A minibinder for a STAS domain-containing protein

The starting design was a helical minibinder of 94 residues, resting its first and fourth helices against a STAS domain-containing protein. Every structure and binding effect here was computed, not measured.

The target: MRHRPMASNDQLQRNGDTLAVSGVLDRAAVTDLWPRALAQLAGARTLDLSGVQRLDSAGVAMLAELAARLRSNGNGTVVGKASGLDELCAAYRLSPSLDFQA

The starting binder: SDDDEEFERLYREGDEILRRVAASGDADEFRRLVEENPRAFRALFADPPVGSLFAWVFFRHREALVAAGERSESHLEGYREAFREASERYLAER

Here is the predicted structure of the unmutated complex.
């Protein structure tokens, strides 16, 4: 079996029912990731944040919209934690599971 | 570069404005802040897909407030109108 080198932009993986996001989620990354994530969203049931190393407001906006679209079918689950996410969620009135709150 | 640094400052300023308006919910405050800071508004909203994502996070929060009974539908429509006006005025500029 051969070791496969890591792709430099492998920040998005679909594994069965899970859409996993990883790495740094800033404006530049989100610009590339959003159309790819949208293309892979059909049939996903879980958004996994455990690989996210750092993010800014563009990152949380993308993750929140992905979570909202997963939940539009009534079966979306968000798992994992990302460094810095709690502060951004507080600022945008999002729960830790990326639900929009009053 | 200096252009990148200027963009980053405008982007952060725009983000602060968006967070403030998200907290207050006042469409007249949104109009005033955009009029006073049109370059920050452009930095945040002009370029897809990020501009669309910021708009969606903004309006999904407003929709949640309406669904919870914390705001009326007319307040949500006021924000939609203010955003449309700002987009026509400031995002089409060169």
């Amino acid at each position: 079996m051969r070791h496969r080198p890591m792709a430099s932009n492998d920040q998005l993986q679909r594994n069965g029912d899970t859409l996993a996001v990883s790495g740094v989620l800033d404006r530049a990354a989100v610009t590339d990731l959003w159309p790819r994530a949208l293309a892979q969203l059909a049939g996903a049931r879980t958004l996994d944040l455990s690989g996210v190393q750092r993010l800014d407001s563009a990152g949380v906006a993308m993750l929140a919209e992905l979570a909202a679209r997963l939940r539009s079918n009534g079966n979306g689950t968000v798992v994992g934690k990302a460094s810095g996410l709690d502060e951004l969620c507080a600022a945008y009135r999002l729960s830790p599971s990326l639900d929009f709150q009053a | 570069s200096d252009d990148d640094e200027e963009f980053e400052r405008l982007y952060r300023e725009g983000d602060e404005i968006l967070r403030r308006v998200a907290a207050s919910g006042d469409a007249d405050e949104f109009r005033r802040l955009v009029e006073e800071n049109p370059r920050a508004f452009r930095a945040l909203f002009a370029d897809p897909p990020v501009g669309s994502l910021f708009a969606w996070v903004f309006f999904r929060h407003r929709e949640a407030l309406v669904a919870a009974g914390e705001r009326s539908e007319s307040h949500l429509e006021g924000y939609r109108e203010a955003f449309r006006e700002a987009s026509e005025r400031y995002l089409a500029e060169r």

The binder's fourth helix laid P49, V50, L53, F54, W56 and V57 across a largely nonpolar surface around target W34, A61 and Y92. Further along, binder R60 formed a salt bridge with target E65. On the first helix, F7 and Y11 leaned on target R27, while binder D15 and R19 hydrogen-bonded to target S57. This design was the initial template, meaning the best design so far, from which each variant was made.

We begin with R19V, whose predicted binding outlook was negative. Arginine had both bonded to target S57 and lain against A91 and Y92, whereas valine only grazed them. Binder L18 also lost target Y92. Probably the short side chain lacked the necessary reach.

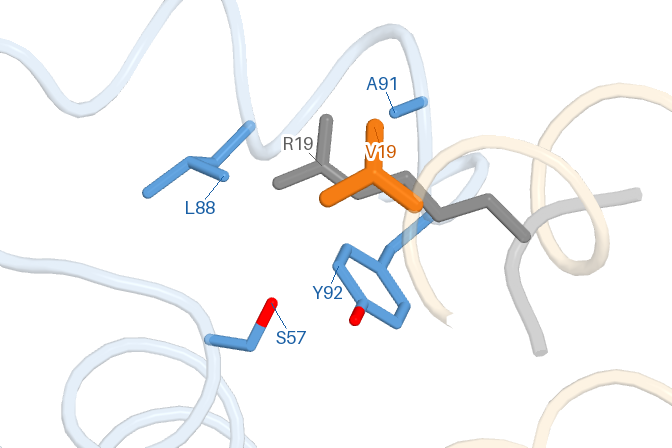
R19V beside target S57, L88, A91 and Y92, with the old side chain gray, the new one orange and target residues blue. Throughout, dashed lines are the polar contacts of just the one model drawn; the text counts only contacts that most of the models share.

When D15P was applied, binding was predicted to weaken sharply, and no reliable pose emerged. Proline cannot reproduce aspartate's hydrogen bond to target S57, and it tends to disrupt helices, so either effect could have been responsible.

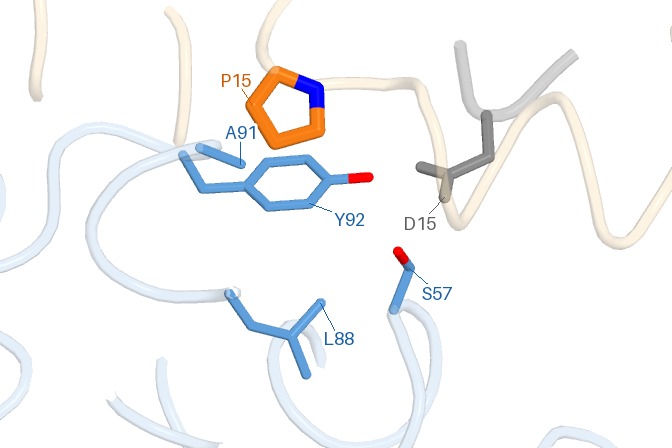
D15P with target S57, L88, A91 and Y92.

For P49L, L53A and L65R together, computed affinity was badly compromised. Binder L53 had nestled among target W34, A61, M62 and E65, but alanine held no lasting contact. The new arginine let go of target A102, leucine 49 kept only target W34, and the binder sat differently. Losing the central leucine was a plausible cause, though it was not tested alone.

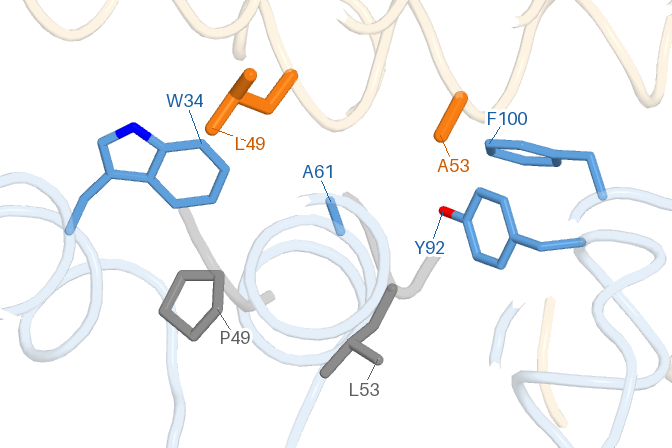
L53A and P49L with target W34, A61, Y92 and F100.

Swapped into the template, D15E, F54Y and E70K left predicted binding about the same. They added hydrogen bonds to the target backbone at S57, A58 and A102, respectively. However, the glutamate lay near negatively charged target D56, and binder R19 lost its hydrogen bond. Gains and costs may have cancelled, and the template stayed.

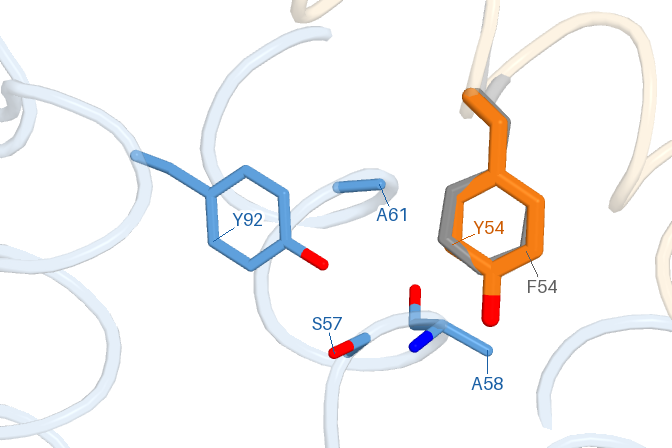
F54Y near target S57, A58, A61 and Y92.

The modelled outlook for L18I, P49L and L53F was strongly negative. Isoleucine only brushed target Y92. Phenylalanine left target W34, M62 and E65 for V60 and A64, while leucine 49 reached target M62. Binder D47 also lost its salt bridge to target R27. The bulkier residues may have unseated the fourth helix.

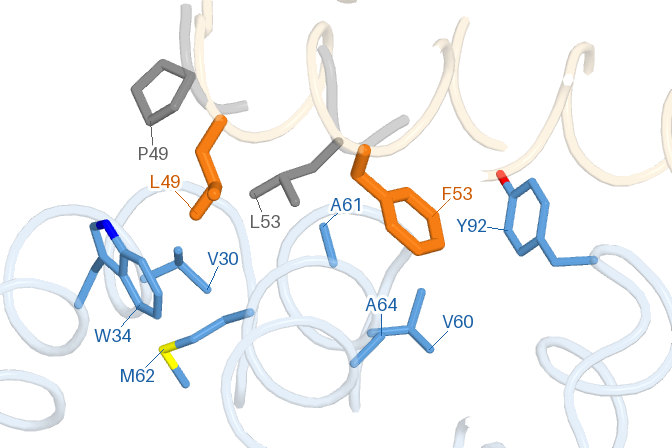
L53F and P49L among target W34, V60, A61, M62 and A64.

With E70L, binding was expected to weaken greatly. This binder loop glutamate had touched only target A102, yet the variant could not be placed with confidence. That modest contact did not explain so large an effect.

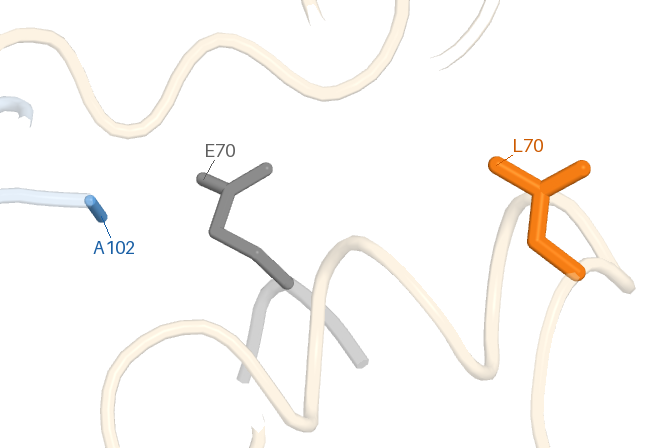
E70L beside target A102.

Predicted affinity for R19I, W56R and R60K was compromised. Isoleucine exchanged target S57, A91 and Y92 for L88. Arginine 56 took over the salt bridge to target E65, but lost tryptophan's contact with target W34 and approached the target's positive R69. Lysine retained only target F100. Relocating the charge pair apparently did not repay the lost packing.

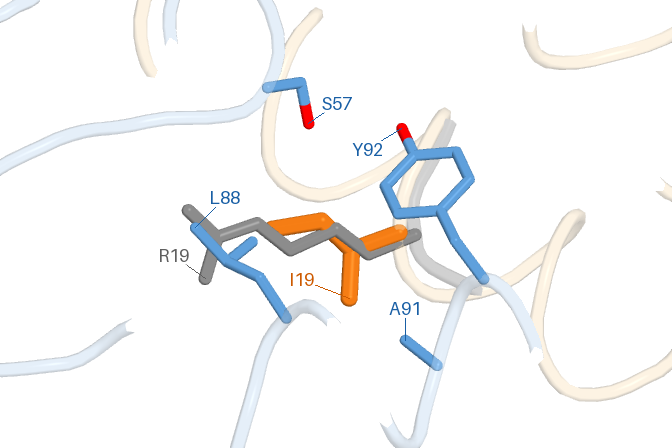
R19I with target S57, L88, A91 and Y92.

Introduced into the template, L65E impaired modelled binding. The glutamate kept leucine's contact with target A102 and added a salt bridge to target R93, while binder R19 lost its bond to target S57. Perhaps the new pair did not cover the cost of drawing a charge out of water.

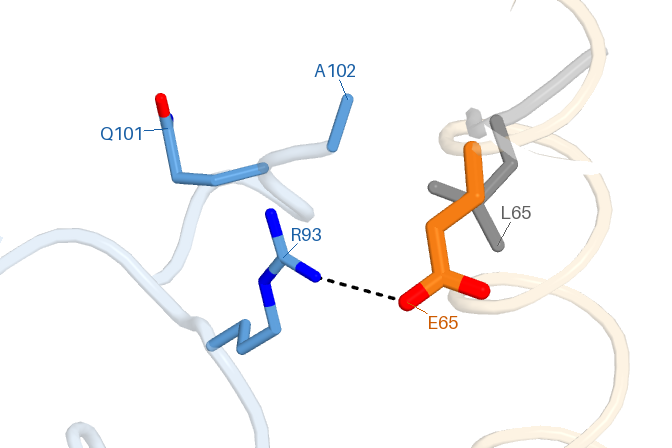
L65E near target R93, Q101 and A102.

For F7D, P49L and H61D, the computed outlook was strongly negative. Aspartate 7 replaced aromatic packing with a salt bridge to target R27, but binder D47 lost its own bridge there. Leucine 49 traded target T31 for M62, aspartate 61 released target R93 and Q101, and the binder shifted. No single mutation could be blamed.

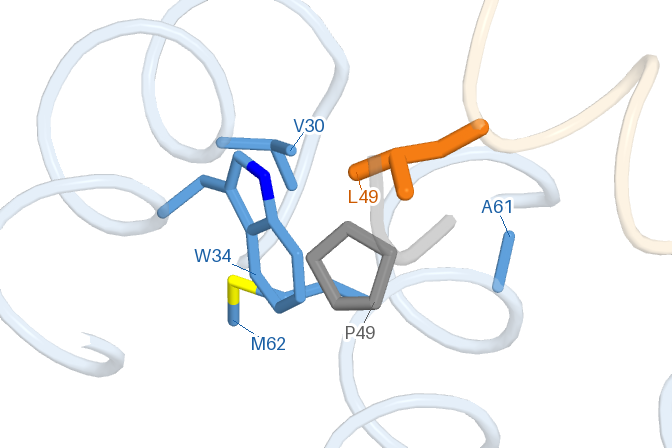
P49L with target V30, W34, A61 and M62.

When R19I, A43L and A68L were applied, predicted binding fell steeply, with no dependable pose. The two binder alanines had only skimmed target R27 and A102. Leucines may have crowded those edges, compounding the removal of the arginine beside target Y92.

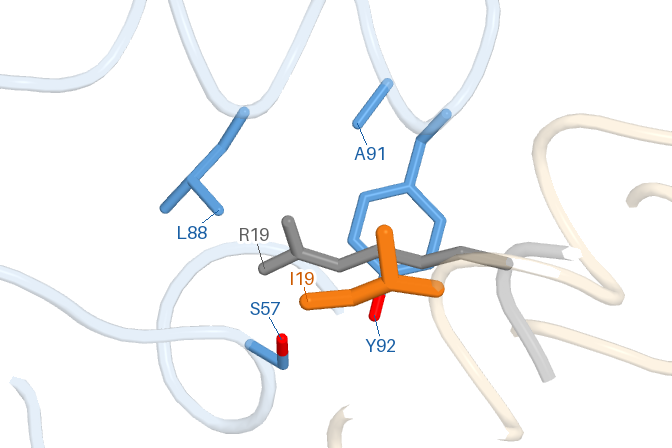
R19I alongside target S57, L88, A91 and Y92.

For H61T, computed affinity was improved. Histidine had touched target R93 and bonded to the backbone of target Q101. Threonine kept the R93 contact, packed against target Y92 and bonded to its backbone instead. Binder A23 also gained a backbone hydrogen bond with target A91, although binder R19 lost its bond to target S57. The compact hydroxyl side chain probably allowed a closer fit. This variant became the template.

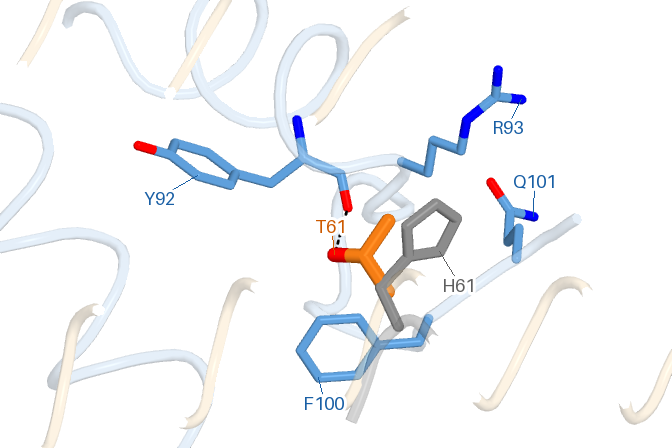
H61T with target Y92, R93, F100 and Q101.

Swapped into this new template, R19I, W56R and R60K impaired predicted binding. This time both arginine 56 and lysine 60 paired with target E65. Yet isoleucine again abandoned target A91 and Y92, and binder positions 49 and 56 lost target W34. Extra salt bridges seemed a poor substitute for that packing.

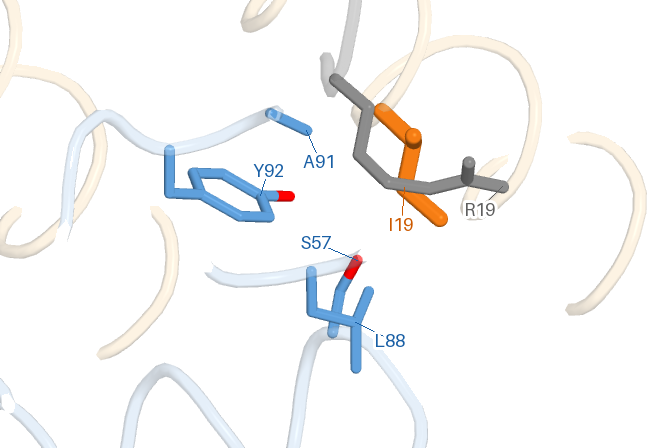
R19I near target S57, L88, A91 and Y92.

The predicted outlook for L18R, R60P and L65Y was strongly negative, and the pose was uncertain. The mutations put a charge where leucine had met target Y92, a helix-breaking proline where arginine had paired with target E65, and a larger ring beside target R93. Any of these could have hurt.

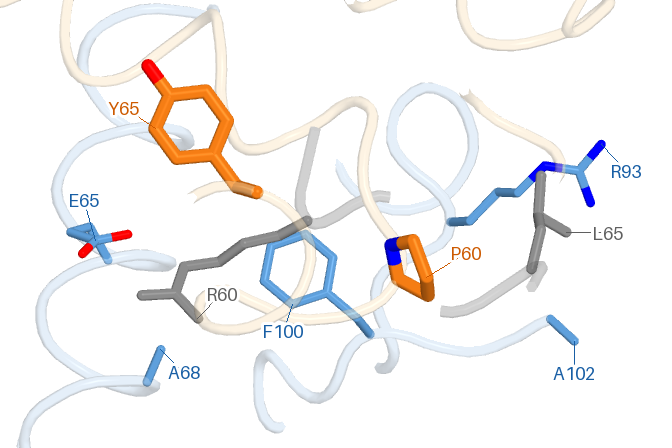
R60P and L65Y with target E65, A68, R93, F100 and A102.

With D15A, A23K and R60E, binding was expected to weaken severely, and no trustworthy placement emerged. Alanine removed the side chain that bonded to target S57, lysine added bulk close to target A91, and glutamate would presumably have repelled target E65.

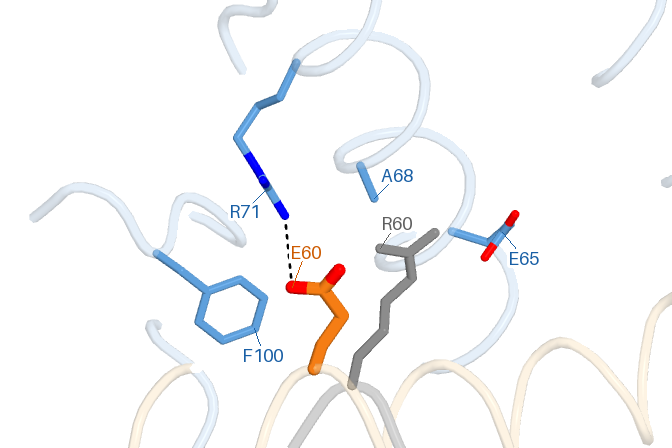
R60E near target E65, A68, R71 and F100.

Modelled affinity for F54L, V57L and R60K was improved. Leucine 54 kept target S57 but released A58. Leucine 57 met the same target A61, Y92 and F100 as valine had, perhaps filling that space better. Lysine gave up the salt bridge while keeping target F100, and binder W56 moved from target W34 onto A64, A68 and F100. Better nonpolar fit was a likely explanation, but the credit belonged to the group. All three joined H61T in the template.

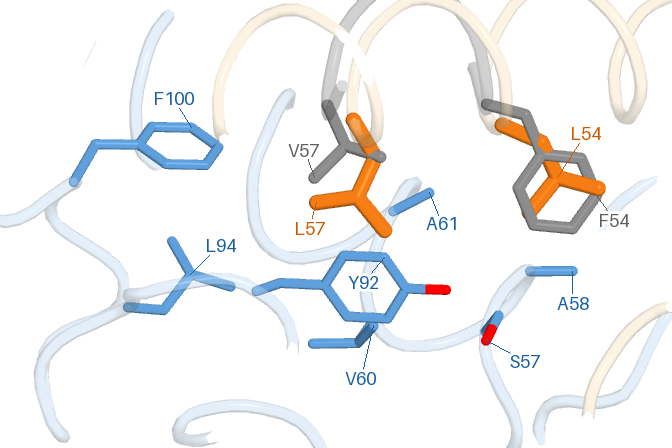
V57L and F54L among target S57, A58, A61, Y92 and F100.

Placed in that template, A23Q, L54E and L57I greatly impaired predicted binding, leaving no convincing pose. Glutamine enlarged a residue beside target A91, and glutamate put charge on the nonpolar face near target S57. Isoleucine, which branches nearer the backbone than leucine, may also have fitted poorly against target Y92 and F100.

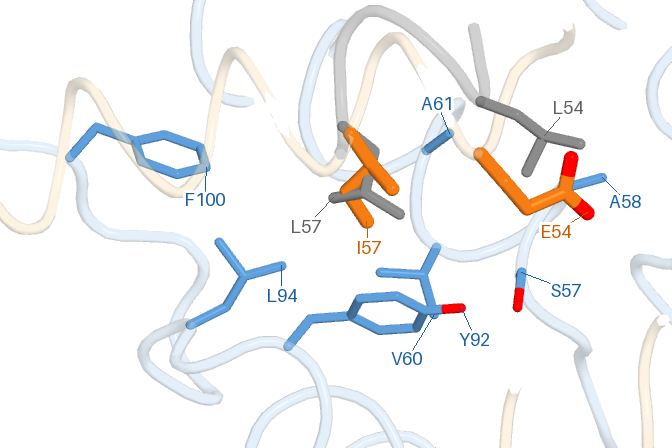
L57I and L54E among target S57, A58, A61, Y92 and F100.

For L65M, the computed outlook was neutral. Methionine rested against target R93 just as leucine had, suggesting that either nonpolar chain suited the arginine's hydrocarbon stem. The template kept leucine.

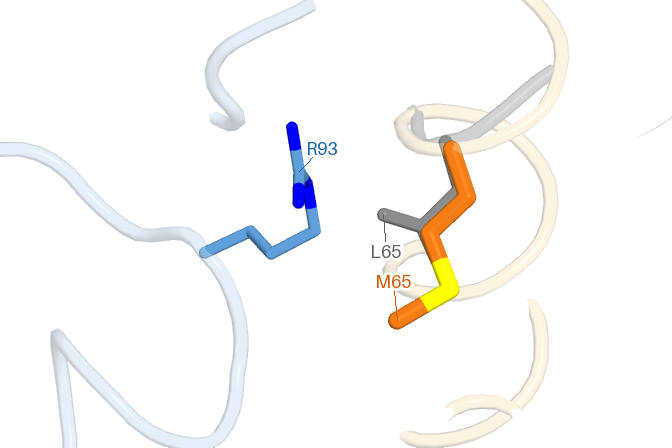
L65M beside target R93.

When L18I was applied, binding was predicted to remain essentially unchanged. In this template leucine only grazed target Y92, and isoleucine only grazed target S57 and Y92, so there was probably little to gain or lose. The mutation was not kept.

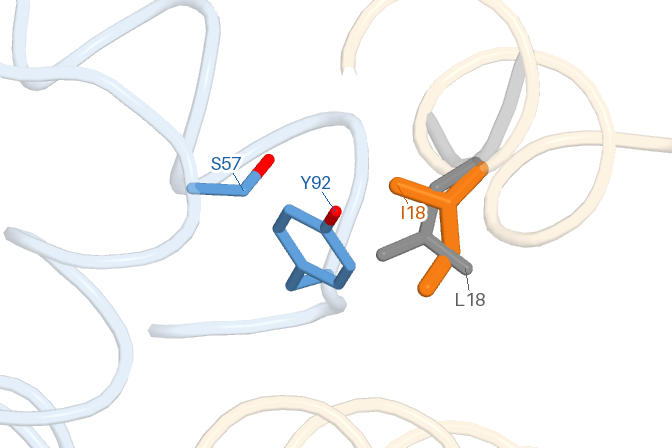
L18I near target S57 and Y92.

The best design overall therefore carried F54L, V57L, R60K and H61T. It was predicted to bind far better than the starting design, with a confidently modelled interface.

Its sequence: SDDDEEFERLYREGDEILRRVAASGDADEFRRLVEENPRAFRALFADPPVGSLLAWLFFKTREALVAAGERSESHLEGYREAFREASERYLAER

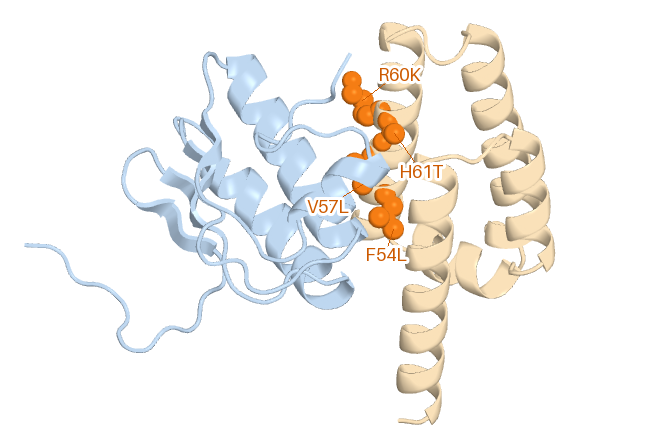
The whole final complex, with the target pale blue, the binder pale orange and side chains that differ from the start as orange spheres.

So what did this target want? The predictions favored a well-fitted nonpolar face on the binder's fourth helix: L53 against target W34, A61 and M62, W56 against target A64, A68 and F100, and L57 against target A61, Y92 and F100, accompanied by binder L54 and K60. They favored a small hydrogen-bonding threonine at binder position 61, the only gain traced to a single mutation. On the first helix, they favored the long R19 beside target Y92 and an acidic residue at position 15 bonding to target S57. Binder position 65 accepted leucine or methionine.

The predictions argued against new prolines within the contacting helices, a short branched residue at binder position 19, glutamate at 65 and leucine at 70. Replacing binder P49 or L53, or putting acid at 54, 60 or 61, also fared badly, although only combinations were tried. Added salt bridges brought no predicted gain in the variants that were set aside, and both advances came with changed packing around target Y92 or F100.